# Editing a minibinder against a Prevotella Arm DNA-binding domain-containing protein

The target is an Arm DNA-binding domain-containing protein from Prevotella.

Target sequence: MEKEKMKVLLYLKKSDLDKSGKAPIMGRITIGRSIAQFSCKLSCNPDLWNPRESRMDGKSREAVEINGRLENLLLSIQSAYQSLIAKGCLFDATEVKEQFQGSVQARCM

Starting binder sequence: NARRLARRFRRAFYRYFYKTGDFQGFLTFMITLFDEYGFIDESNDVVDFLEKAKGMSRRRLRRALRRFYRRYRRRFLRALRRRARNQ

In silico complex, binder last:
Amino acid sequence: MEKEKMKVLLYLKKSDLDKSGKAPIMGRITIGRSIAQFSCKLSCNPDLWNPRESRMDGKSREAVEINGRLENLLLSIQSAYQSLIAKGCLFDATEVKEQFQGSVQARCM
Amino acid sequence: NARRLARRFRRAFYRYFYKTGDFQGFLTFMITLFDEYGFIDESNDVVDFLEKAKGMSRRRLRRALRRFYRRYRRRFLRALRRRARNQ
């Protein structure tokens, strides 16, 4: 019996443009009534962001690199979610965020 | 259709606000709805409100939520009408 499924949204924080006009890519994890937000530590030109597909449009070197990193991030989030399910403990969106950020931050440093 | 969606939005507010009293459920409804339609700035504002609401008394939250609902329903419907005009 499944209770609540995890949803992940990647989006641009368009209120925080840098000098080149790029916006930070952010993430939102939703599990039932719990929500957690985080930075993907990447930026994208808003004109090239596809919010429906959660990726940068085009086949430029930048788009390929950003989309690859976003795909790896989404896999890390799913891995953290499955690890918490396997432990059988109660958890929410904040705990998924903390789990993958520990792994992701250590690797990205 | 903006009119149909406006009625659904108002009906959801009255259900959560008056019938069940589930204010967090309504805020999650708003977040999900705004994310679905790509109104991310608005959904982020709802997330911010949800965090602030955790520190409010129920009386203060009830007043603030009603005000927030009216403001953001108006923004949502304006955005939908603009989108329909451009199609």

All structures and effects on binding described here are computed predictions, not measurements.

## Step 1: D22N and I40A

Binder D22, in a loop, forms a salt bridge with target R33, while I40, in helix 3, grazes target L9 and Y11. With D22N and I40A, predicted binding is far weaker, so the starting design stays. The variant has no reliable placement on the target. Losing the charge or shrinking the hydrophobic side chain could each be responsible.

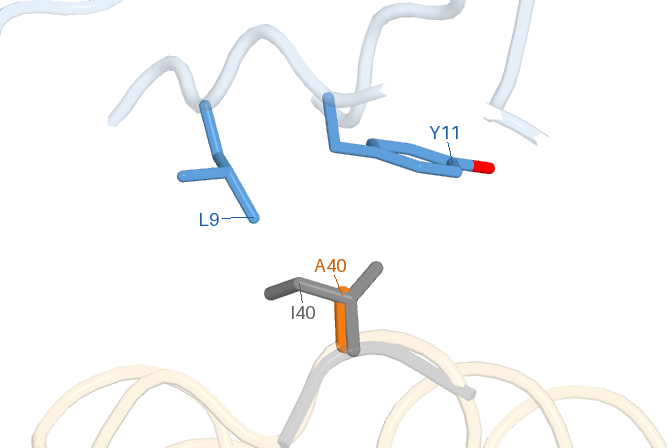
Binder edit I40A superimposed near target L9 and Y11, with the old side chain gray, the new one orange and target residues blue. Only one of the repeated predictions is pictured each time, with dashes for its possible hydrogen bonds; the text follows the consensus of the predictions, so the two can differ.

## Step 2: S43Y

The binder's S43, in helix 3, hydrogen-bonds to R28 on a target strand. Replacing it with tyrosine is predicted to be very harmful, and the edit is dropped. No trustworthy complex emerges. The ring is probably too bulky to put its hydroxyl where serine's was.

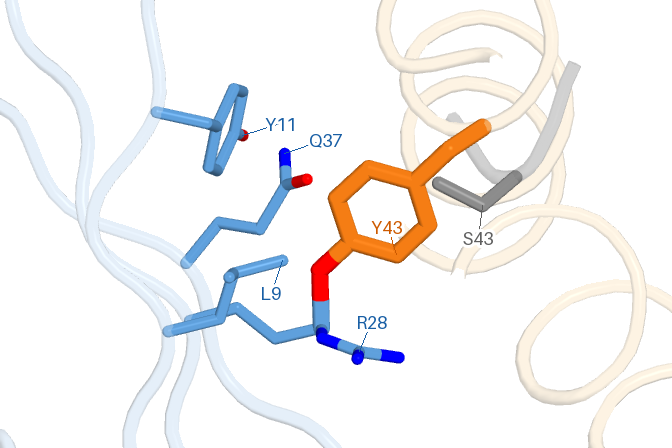
Binder edit S43Y with target L9, Y11, R28 and Q37.

## Step 3: D22A, D35N and S43V

Binder D22 pairs with target R33, while D35 in helix 2 and S43 hold target R28 by a salt bridge and a hydrogen bond. With D22A, D35N and S43V, the modelled interaction gets much weaker, and the start remains the best design so far. The docking becomes uncertain, plausibly because both arginines lose their acidic partners and valine offers no hydroxyl.

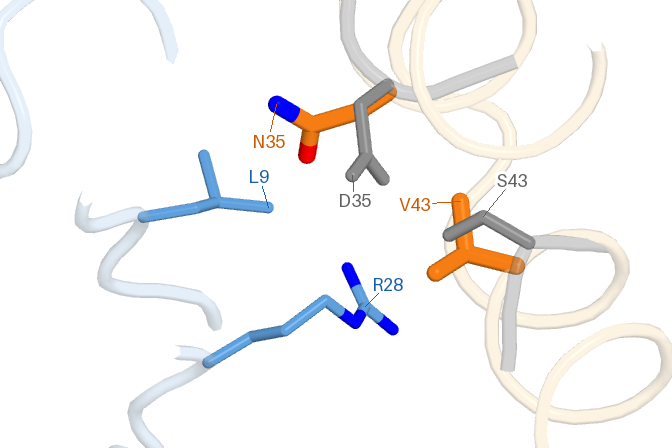
Binder edits D35N and S43V superimposed near target L9 and R28.

## Step 4: Q24F and Y72I

Q24, in binder helix 2, hydrogen-bonds to the backbone of target R33; Y72, in helix 4, has no persistent contact. Together, Q24F and Y72I are predicted to be beneficial, and both carry forward. Neither new residue holds onto the target, and binder V47 loses its contact with target R28, so the contacts do not explain the gain.

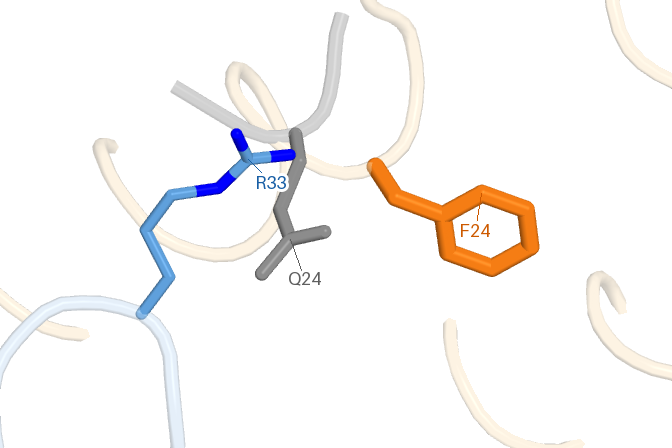
Binder edit Q24F beside target R33.

## Step 5: F9L, T20S and T28S

Binder F9 and T20, in helix 1, make no lasting target contact, whereas T28 in helix 2 rests against target R33. Predicted binding is weaker after F9L, T20S and T28S, so they are set aside.

The binder shifts, leaving S28 brushing target Y11 and L12. Binder V47 regains target R28, but binder I31 and I40 lose their contacts with target I35 and Y11, respectively. That lost hydrophobic contact may be the cost, though no single edit can be blamed.

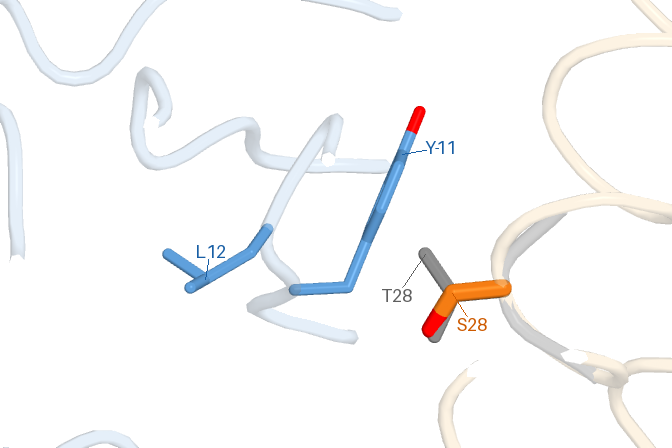
Binder edit T28S, with the two versions superimposed, and target Y11 and L12.

## Step 6: F24I, D35N and S43A

Binder F24 has no consistent contact. D35 lies against target L9 and R28 and forms a salt bridge with the latter, which S43 also hydrogen-bonds. The combination of F24I, D35N and S43A is predicted to be strongly deleterious and is discarded. The binder finds no dependable position. D22 is retained this time, which points toward the partners of target R28, although F24I may contribute.

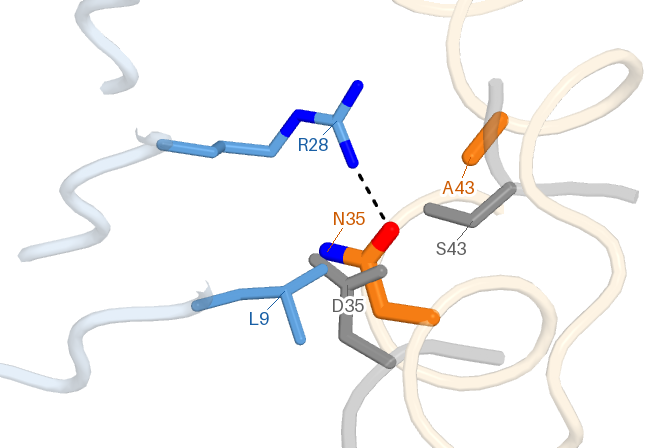
Binder edits D35N and S43A with target L9 and R28.

## Step 7: T28Y

Binder T28 leans on R33 in a target loop. With tyrosine in its place, the modelled interaction gets stronger, giving a new best design so far.

Y28 keeps that contact, adds a hydrogen bond to the R33 backbone and reaches target I35, while binder N44 loses contact with target Y11. Tyrosine seems to suit this spot because its ring covers nonpolar surface while its hydroxyl can meet the exposed backbone.

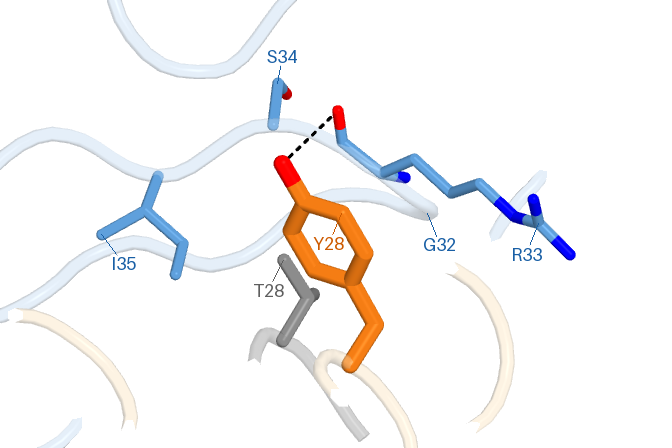
Binder edit T28Y with target G32, R33, S34 and I35.

## Step 8: D22W and F24L

Binder D22 makes its salt bridge to target R33, which F24 now just skims. After D22W and F24L, predicted binding is much weaker, and neither edit is kept. The complex cannot be placed with any certainty. Every replacement of D22 has gone this way, suggesting that its charge matters, but each came with other edits.

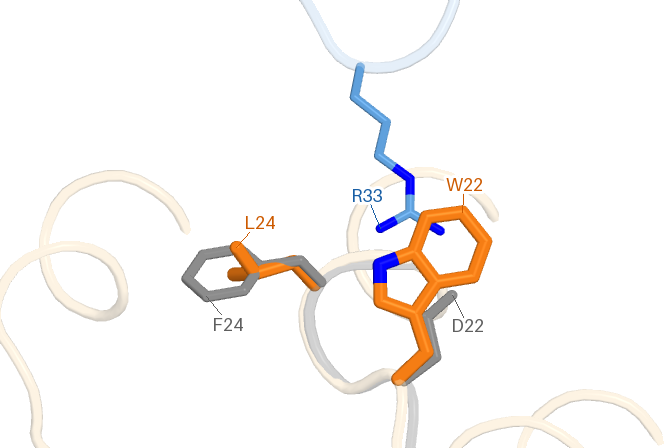
Binder edits D22W and F24L superimposed beside target R33.

## Step 9: E36D and G38V

Neither binder E36, in helix 2, nor G38, in the following loop, engages the target consistently. The pair E36D and G38V is predicted to be helpful and joins the best design so far.

D36 forms a salt bridge with target K7, and V38 settles against the target loop at P51 and R52. The shorter acid may be better positioned for the lysine, and valine supplies nonpolar surface that glycine lacks; either could account for the gain. Binder R83 also comes near target R52, a potentially repulsive pairing.

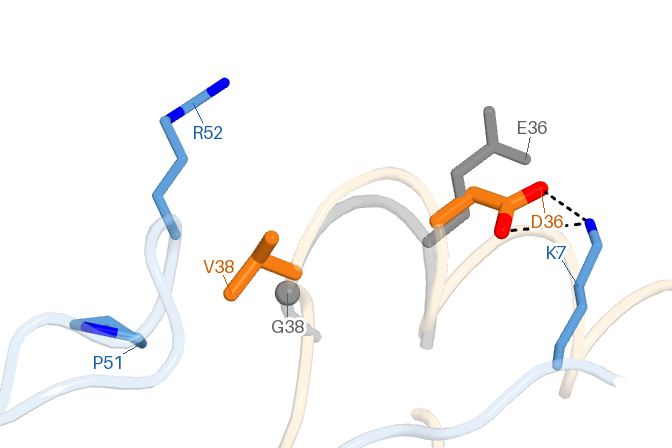
Binder edits G38V and E36D with target K7, P51 and R52.

## Step 10: R15Y and T32N

Binder R15, in helix 1, has no stable contact, and T32, in helix 2, sits against target K7. R15Y with T32N is predicted to be neutral, and the pair is not adopted. Y15 stays out of the interface, while N32 hydrogen-bonds to K7, apparently trading one contact for another of similar worth.

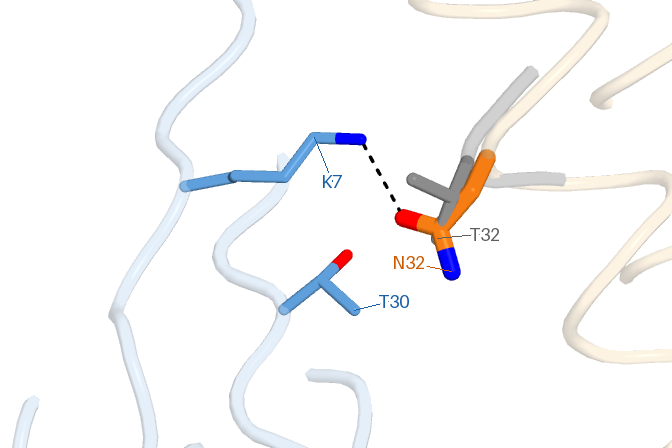
Binder edit T32N with target K7 and T30.

## Step 11: T32N

Here T32N is made alone, again replacing the binder threonine that lies against target K7. Predicted binding is essentially unchanged, so T32 stays for now. The hydrogen bond to K7 reappears. It may add little because the lysine is already paired with binder D36.

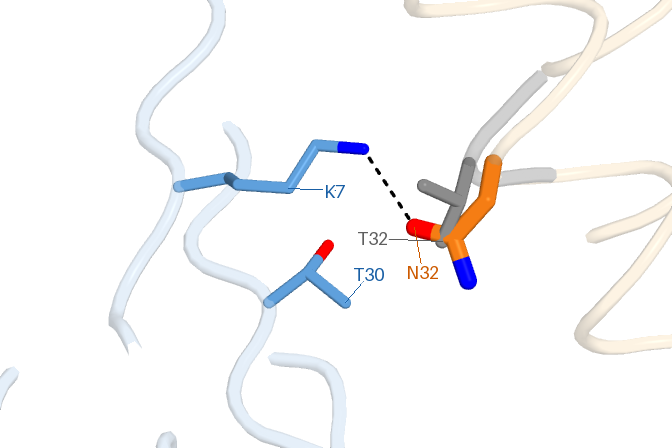
Binder edit T32N, made alone, beside target K7 and T30.

## Step 12: G25Q and Y28L

In binder helix 2, G25 lightly brushes target R33, while Y28 contacts target R33 and I35 and hydrogen-bonds to the R33 backbone. G25Q with Y28L is predicted to be very harmful, and both are rejected.

Q25 now lies against R33, and L28 still meets R33 and I35, but the hydrogen bond is gone. The missing hydroxyl is a likely cause, and crowding at position 25 is another.

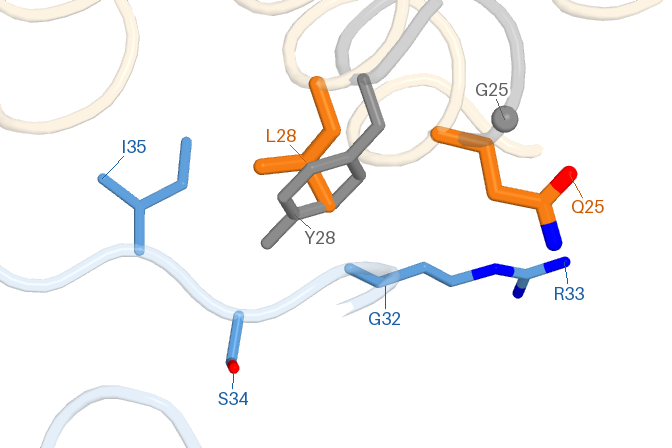
Binder edits Y28L and G25Q with target G32, R33, S34 and I35.

## Step 13: Y37N

Binder Y37, in helix 2, has no regular contact with the target. When it becomes asparagine, the modelled interaction gets far weaker, so the tyrosine is retained.

N37 touches target P51 and hydrogen-bonds to its backbone. However, binder Y28 loses its hydrogen bond to target R33, D36 its salt bridge to target K7, and V38 its contact with P51. The tyrosine may help hold these binder residues in position.

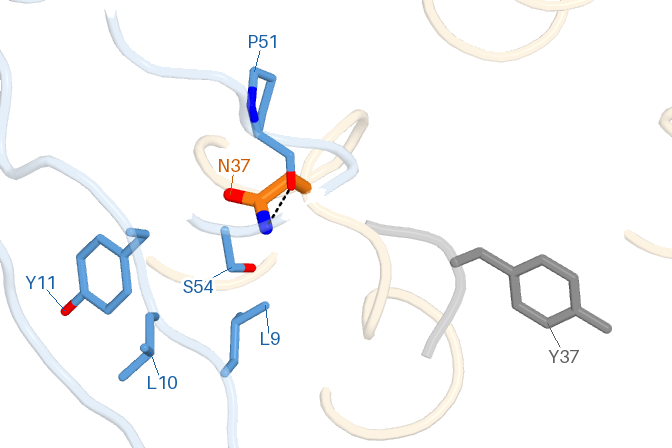
Binder edit Y37N, with the two versions superimposed, and target L9, L10, Y11, P51 and S54.

## Step 14: T20S, V38G and E42L

Binder V38 nestles against target P51 and R52; T20 and E42, the latter in helix 3, have no sustained contacts. T20S, V38G and E42L together are predicted to be highly deleterious and go no further.

None of the new residues engages the target, and the binder moves. Even separating binder R83 from target R52 does not compensate. Losing valine's contact is the most direct explanation, though the other edits may share the blame.

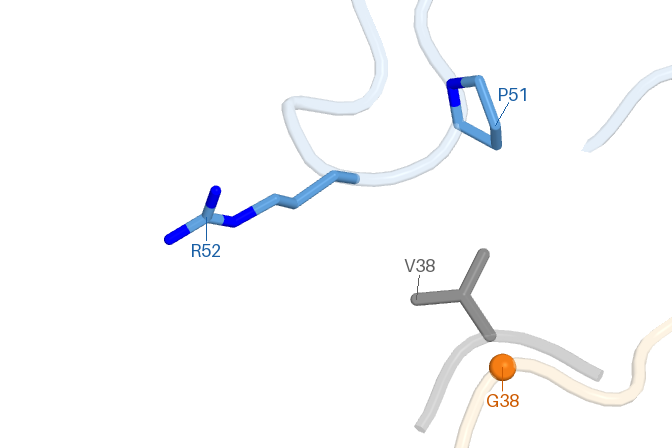
Binder edit V38G with target P51 and R52.

## Step 15: T32N, V38I and D45L

Binder T32 contacts target K7, V38 contacts target P51 and R52, and D45 in helix 3 has no steady partner on the target. With T32N, V38I and D45L, predicted binding is stronger, and this becomes the best design so far.

N32 hydrogen-bonds to K7, I38 rests on P51 alone, and L45 stays clear of the interface. Since T32N was predicted to be neutral by itself, V38I or D45L is the likelier source, perhaps through a better fit against the proline or a more stable helix.

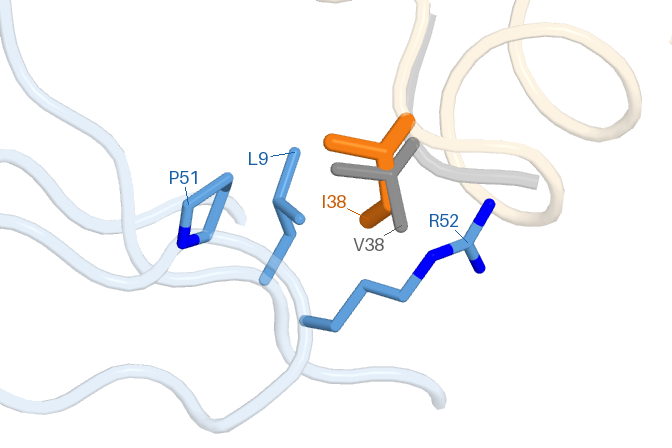
Binder edit V38I with target L9, P51 and R52.

## Step 16: N32S, Y37S and S43A

Binder N32 and S43 hydrogen-bond to target K7 and R28, respectively, and Y37 now grazes target R52. The modelled interaction gets much weaker with N32S, Y37S and S43A, so none is kept. No convincing arrangement is found. This agrees with the earlier losses on changing Y37 or S43 alone, but does not separate the edits.

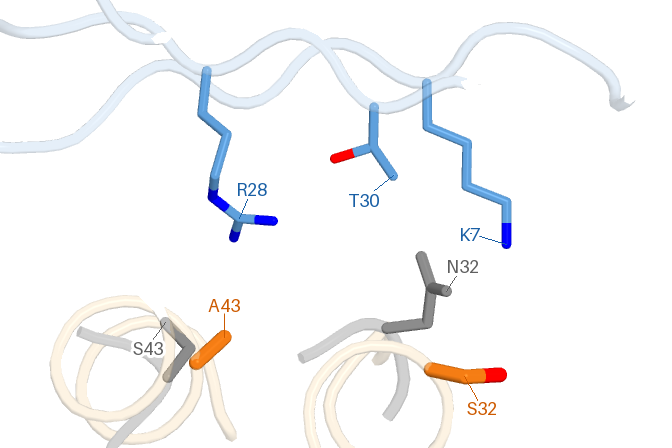
Binder edits N32S and S43A with target K7, R28 and T30.

## Step 17: F24Y, G25Y and N32D

Binder F24 and G25 both skim target R33, and N32 hydrogen-bonds to target K7. After F24Y, G25Y and N32D, predicted binding is far weaker, and the best design so far stands.

Y24 makes no lasting contact, Y25 presses against R33, and D32 gains a salt bridge to K7. These contacts do not account for the decline. As in step 12, a side chain at position 25 may crowd the target loop, though this is never tested alone.

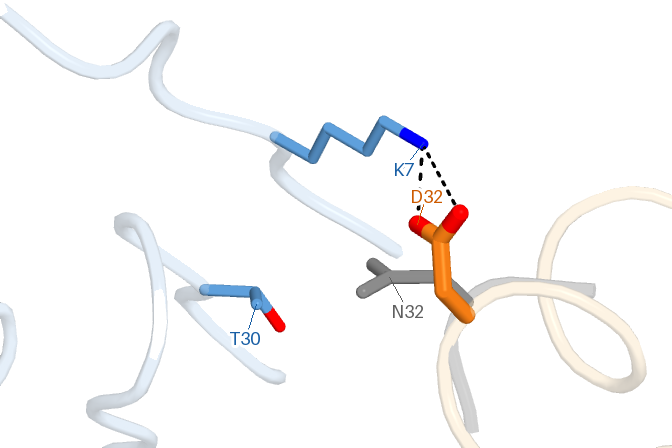
Binder edit N32D with target K7 and T30.

## The final design and what the target wants

The best design overall comes from step 15, and its predicted binding is far stronger than the start's, with a confidently modelled interface. It carries Q24F, T28Y, T32N, E36D, G38I, D45L and Y72I.

Final binder sequence: NARRLARRFRRAFYRYFYKTGDFFGFLYFMINLFDDYIFIDESNLVVDFLEKAKGMSRRRLRRALRRFYRRIRRRFLRALRRRARNQ

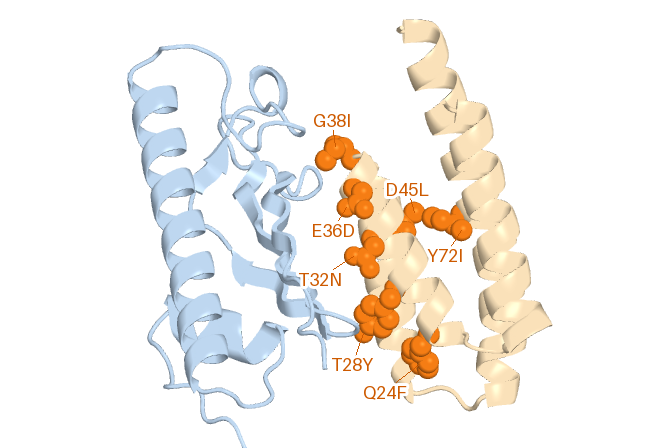
The final complex, with the target pale blue, the binder pale orange and side chains that differ from the start as orange spheres.

The predictions favor acidic and small polar groups facing the target's basic residues. Binder D22 pairs with target R33, and D36 with target K7, while D35, S43 and N44 converge on target R28. Threonine and asparagine do about equally well at binder position 32.

Around these, the predictions favor tyrosine at binder position 28, reaching target I35 and the R33 backbone, and a branched hydrophobic residue at 38, against target P51. Binder I31 covers target I35, and I40 covers target L9 and Y11. Y37 appears worth keeping despite its slight contact.

The clearest things to avoid are tyrosine at binder position 43 and asparagine at 37. On the evidence of combined edits, the predictions also disfavor removing the charge of D22 or D35, returning position 38 to glycine, and enlarging G25. A new hydrogen bond or salt bridge is not enough if the surrounding fit suffers.